# Fitting a nanobody to a mycobacterial DNA-deoxyinosine glycosylase

This site on DNA-deoxyinosine glycosylase from Mycobacteriaceae poses a problem of mixed chemistry. Nonpolar methionine, alanine and proline side chains lie among charged residues and exposed loop backbone, so a binder must cover the former while satisfying any polar groups it shields from water.

Target sequence: MTELLHGLEPILGQLPRILILGNMPSAMSLASGQYYGNPRNAFWRITGALFGFDASASYPDRVNALQAHQVAVWDVLRSCRRVGSLDSAVERDSMVPNDFAAFFTTYRTLERVVFNGAAAETNFRRLVGTPPLASVRAPSTSPAQTMRLEDKLAAWRAALEKI

Starting nanobody: QWQLVESGGGLVQAGGSLRLSCTASGFTYPRILDGWYRQTAGNEREWVAFIADDGTYAYADSVKGRFTISRDNAKNTVYLQMNSLKPEDTAVYYCATLTGSGLRGLSWGQGTPVTVSS

All structures are computed, and each verdict on binding is predicted from a modelled interface, not measured. Residues are numbered sequentially along each chain, without an antibody numbering scheme. Each variant carries one edit to the nanobody and is compared with the parent sequence, the best design so far.

## CDR3 and the target's loops

The first variant puts aspartate in place of Gly102, which lies in the third binding loop, CDR3, and brushes target Arg82 and Val83. It scores below the parent sequence. Asp102 rests against Arg82 without forming a salt bridge, so its charge may lose water with little compensation.

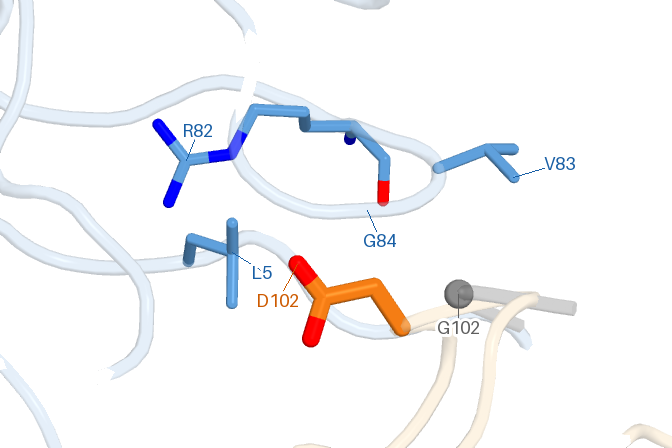
Aspartate in place of Gly102 near target Arg82, Val83 and Gly84, with the old residue gray, the new one orange and the target blue. Here and below, any dashes link polar atoms that lie close in one sampled model; the discussion ignores those that don't recur across predictions.

Next comes arginine in place of Leu103, which lies against target Thr2 and shares a backbone hydrogen bond with Glu3. The modelled interaction gets stronger, and Arg103 is carried forward. It only grazes target Met1 and Thr2, so direct contacts do not explain the gain, though attraction to nearby acidic residues might.

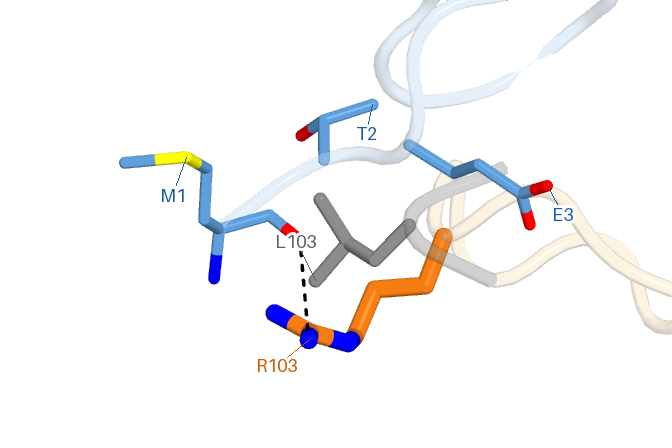
Arginine in place of Leu103, beside target Met1, Thr2 and Glu3.

Glycine in place of Ser101 changes a residue in faint contact with target Gly84. This variant scores below its parent. Gly101 keeps no lasting contact, and its flexibility may make the loop costlier to order.

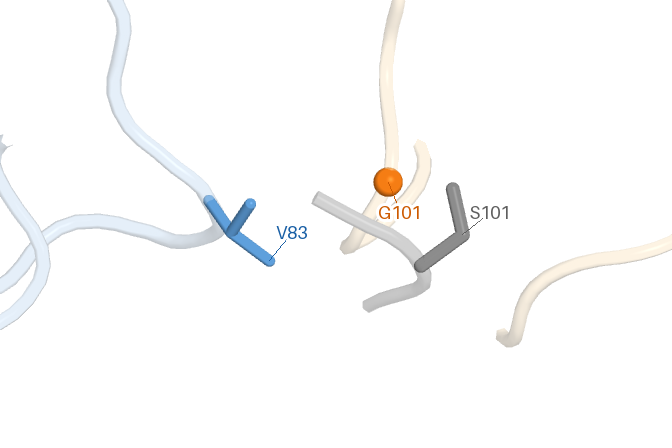
Glycine in place of Ser101, with target Val83.

Another edit sets tyrosine in place of Gly102, which now skims target Thr2, Arg82, Val83 and Gly84. The modelled interaction weakens. Yet Tyr102 presses on Thr2 and Val83, and its backbone hydrogen-bonds to Thr2. Accommodating the ring may cost more than these contacts return.

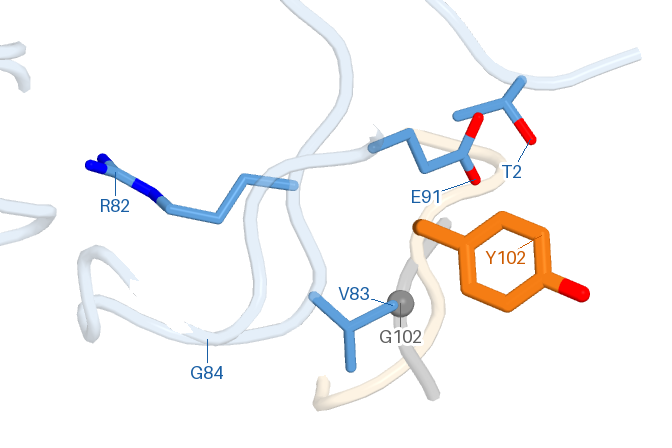
Tyrosine in place of Gly102, among target Thr2, Arg82, Val83 and Gly84.

## CDR2 at Met28 and Pro39, and CDR3 at Glu3

In CDR2, lysine goes in place of Thr56, which nestles against target Met28 and Pro39 and hydrogen-bonds to Arg40. The variant scores far below the parent sequence. No reliable complex is predicted, plausibly because a long, positive side chain suits neither the space nor the neighbouring arginine.

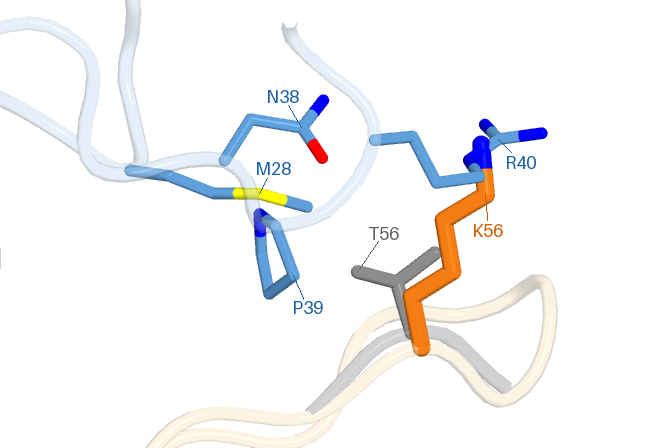
Lysine in place of Thr56, overlaid on the parent's pose near target Met28, Pro39 and Arg40.

Tyrosine in place of Thr56 offers those same partners a hydroxyl on an aromatic ring. The modelled interaction gets much weaker, and the nanobody's placement is again uncertain. Since charged and neutral replacements both lose, size is the likely shared problem.

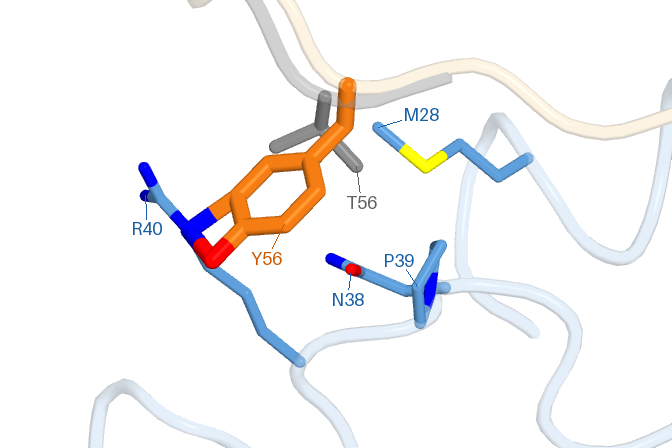
Tyrosine in place of Thr56, with target Met28, Pro39 and Arg40.

Back in CDR3, serine in place of Gly105 adds a side chain where the binder lightly touches target Glu3. The result scores far below the parent. Ser105 hydrogen-bonds to Glu3, so the contacts leave the loss unexplained. Perhaps the loop needs a backbone shape that glycine adopts more easily.

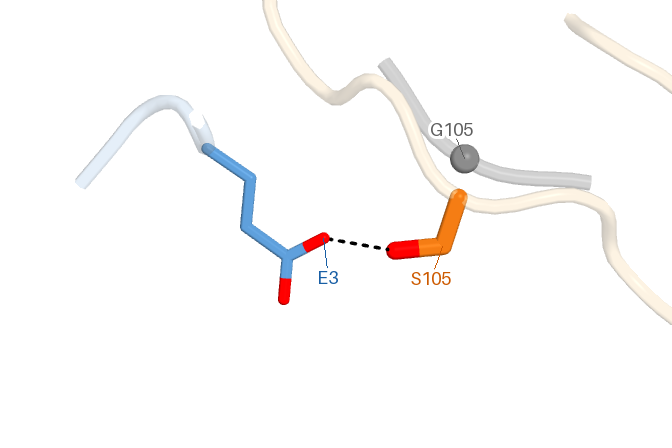
Serine in place of Gly105, beside target Glu3.

Leucine in place of Phe50 exchanges the CDR2 ring that covers target Met28 and Pro39 for a branched hydrocarbon. The modelled interaction becomes weaker. Leu50 keeps Met28 and meets Ala31 and Ser32, but loses Pro39. Elsewhere, binder Ile32 reaches target Gly84, while binder Trp47 contacts Gln34 and hydrogen-bonds to the Ser32 backbone. These additions apparently cannot make up for the ring.

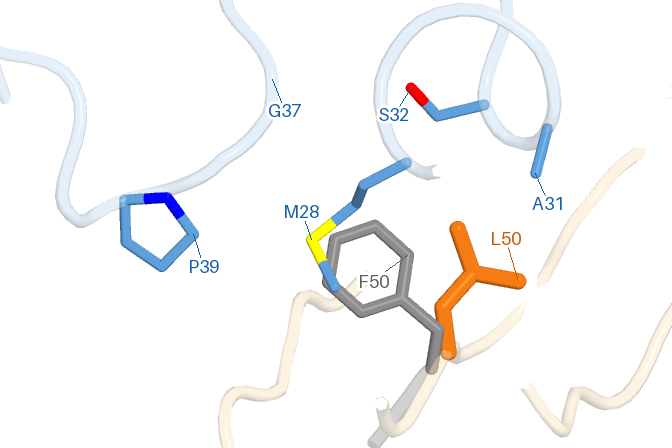
Leucine in place of Phe50, facing target Met28, Ala31, Ser32 and Pro39.

Tryptophan in place of Ala58 enlarges a CDR2 residue that just reaches target Gly37 and Pro39. This scores far below the parent sequence. The prediction yields no dependable arrangement, suggesting that a light contact need not mean there is room to fill.

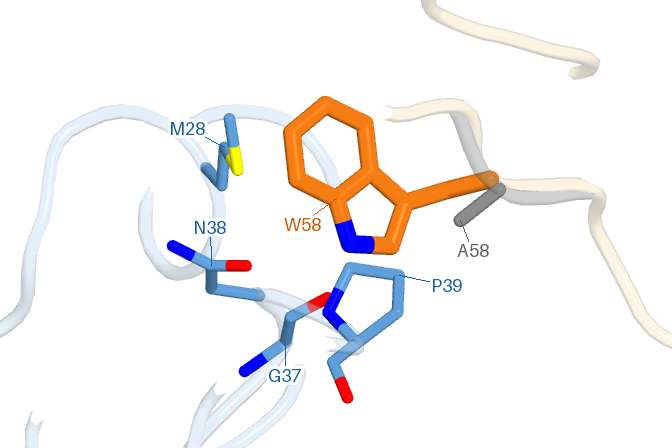
Tryptophan in place of Ala58, overlaid on the parent's pose near target Gly37 and Pro39.

With asparagine in place of Asp54, CDR2's salt-bridge partner for target Arg40 becomes neutral. The variant scores about level with the parent, and Asp54 stays. Asn54 makes only glancing contact with Arg40, so the bridge seems to contribute little, perhaps because water competes for both charges.

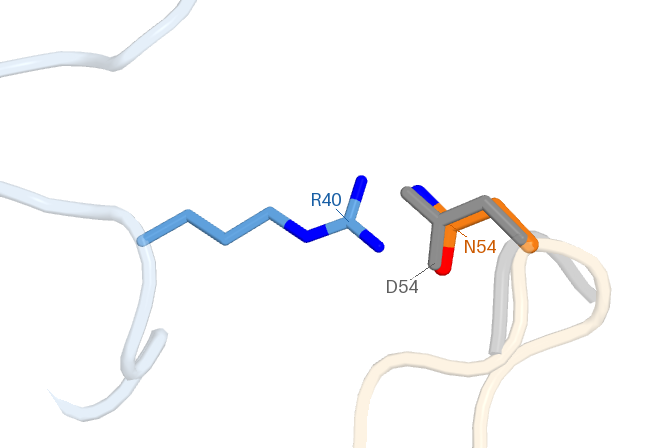
Asparagine in place of Asp54, beside target Arg40.

Threonine in place of Tyr57 shortens a CDR2 side chain with only marginal contact to target Pro39. The modelled interaction weakens greatly. Thr57 still brushes Pro39, and binder Ile32 and Phe50 gain packing against target Gly84 and Ala31, respectively. Contacts do not account for this result; the tyrosine may support CDR2's own shape.

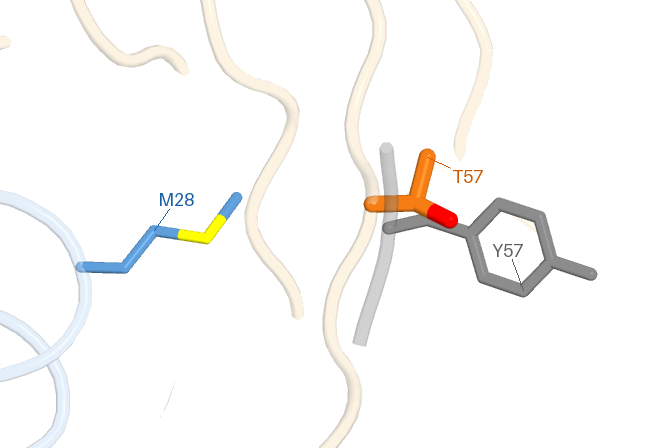
Threonine in place of Tyr57, with target Met28.

Leucine in place of Ala52 adds hydrocarbon where CDR2 grazes target Met28. It scores far below the parent, and no trustworthy binding geometry emerges. Although leucine suits methionine chemically, it probably crowds this spot.

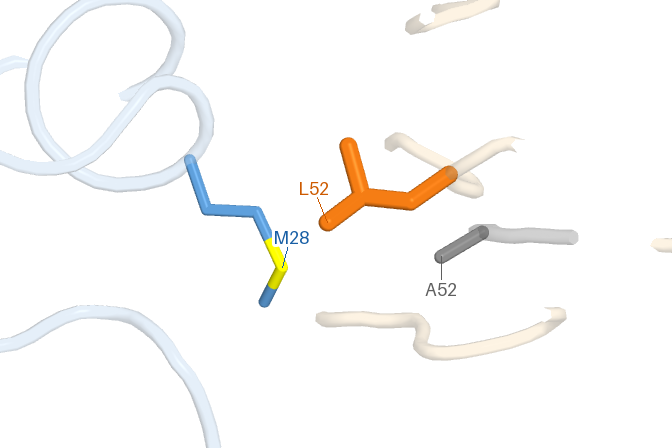
Leucine in place of Ala52, beside target Met28.

## CDR3 between the target's N-terminus and Gly84

Isoleucine in place of Arg103 changes the residue loosely touching target Met1 and Thr2. The modelled interaction gets weaker. Ile103 recovers the original leucine's Thr2 packing and backbone bond to Glu3. Both nonpolar residues thus trail arginine, which suggests that charge or reach matters here.

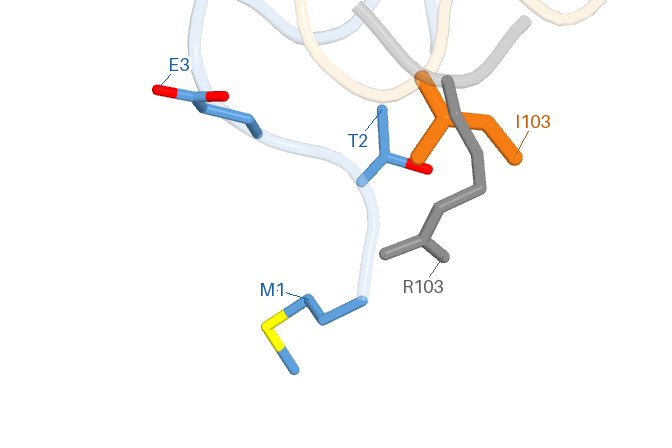
Isoleucine in place of Arg103, near target Met1, Thr2 and Glu3.

Serine then goes in place of Gly100, which sits at the edge of target Gly84. This variant scores above the parent sequence and replaces it. Ser100 merely skims target Val83, so the benefit may come indirectly, from a less flexible loop.

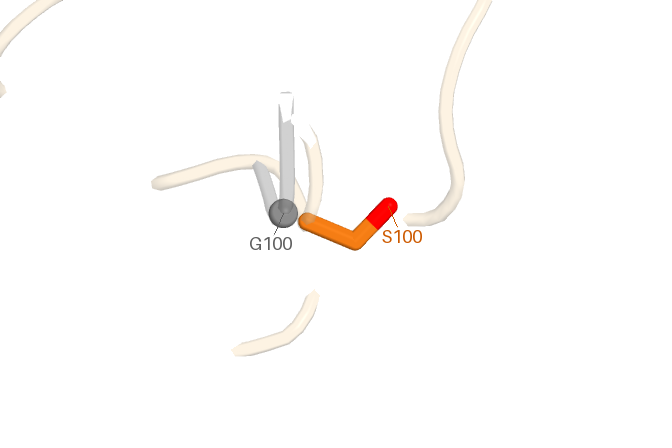
Serine in place of Gly100, with no target residue close enough to draw.

Serine in place of Gly102 alters the position lightly touching target Arg82, Val83 and Gly84. The modelled interaction strengthens, and the edit is kept. The backbone of Ser102 hydrogen-bonds to that of Gly84. Serine may settle the loop into this pairing without aspartate's charge or tyrosine's bulk.

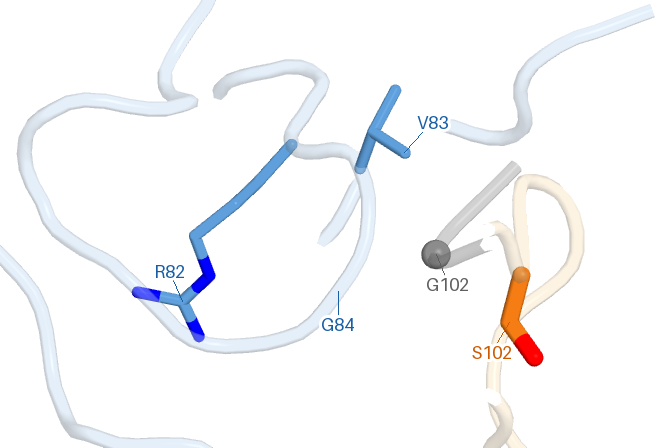
Serine in place of Gly102, alongside target Arg82, Val83 and Gly84.

## The nonpolar patch at Met28

Aspartate in place of Phe50 puts a carboxylate where the ring meets target Met28 and Pro39. The variant scores far below its parent and cannot be placed with confidence. Together with the leucine result, this suggests that the patch prefers a broad nonpolar face and tolerates buried charge poorly.

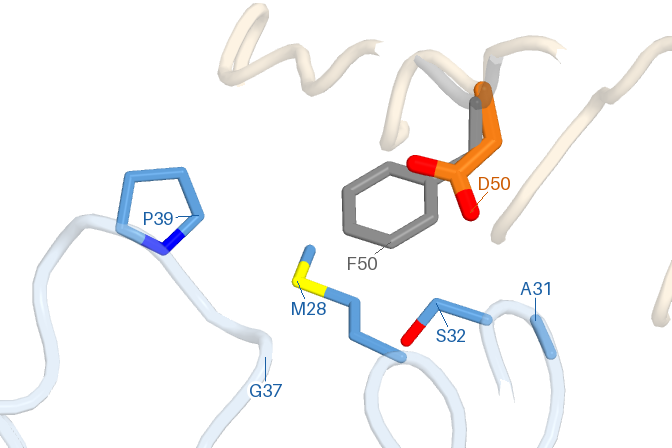
Aspartate in place of Phe50, overlaid on the parent's pose near target Met28, Ala31 and Pro39.

## What the site asks of a binder

The best design carries Ser100, Ser102 and Arg103, scores far above the start, and has a confidently predicted interface.

Final sequence: QWQLVESGGGLVQAGGSLRLSCTASGFTYPRILDGWYRQTAGNEREWVAFIADDGTYAYADSVKGRFTISRDNAKNTVYLQMNSLKPEDTAVYYCATLTSSSRRGLSWGQGTPVTVSS

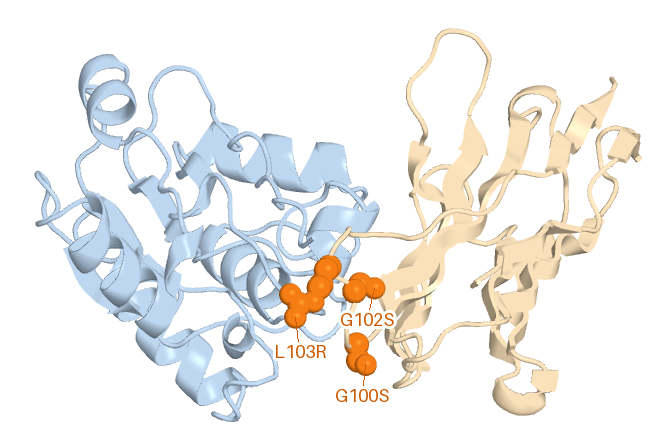
The whole final complex, with the target pale blue, the binder pale orange and side chains that differ from the start as orange spheres.

The predictions favor a closely fitted cover for target Met28 and Pro39, made by aromatic Phe50 and compact Thr56. Binder positions 52 and 58 do best small, and 57 as tyrosine, while the charge at 54 appears optional. Several unedited binder residues extend the interface, though their preferences are untested. Leu33 lies on target Ala27 and Met28, Trp47 on Ala31 and Ser32, and Ile32 on Gly84, while Tyr37 and Asp61 hydrogen-bond to the target backbone at Ala31 and Tyr59, respectively.

In CDR3, the predictions favor serines at 100 to 102, glycine at 105 and a long, positive side chain at 103. In the final model, Ser102 pairs with the backbone of target Gly84. Arg103 packs against target Thr2 and Val83, hydrogen-bonds to Thr2 and the Glu3 backbone, and forms a salt bridge with Glu91. The changes to avoid are added bulk at 52, 56 or 58, negative charge at 50 or 102, a large ring at 102, and loss of the ring at 50 or 57, even when new contacts appear in exchange.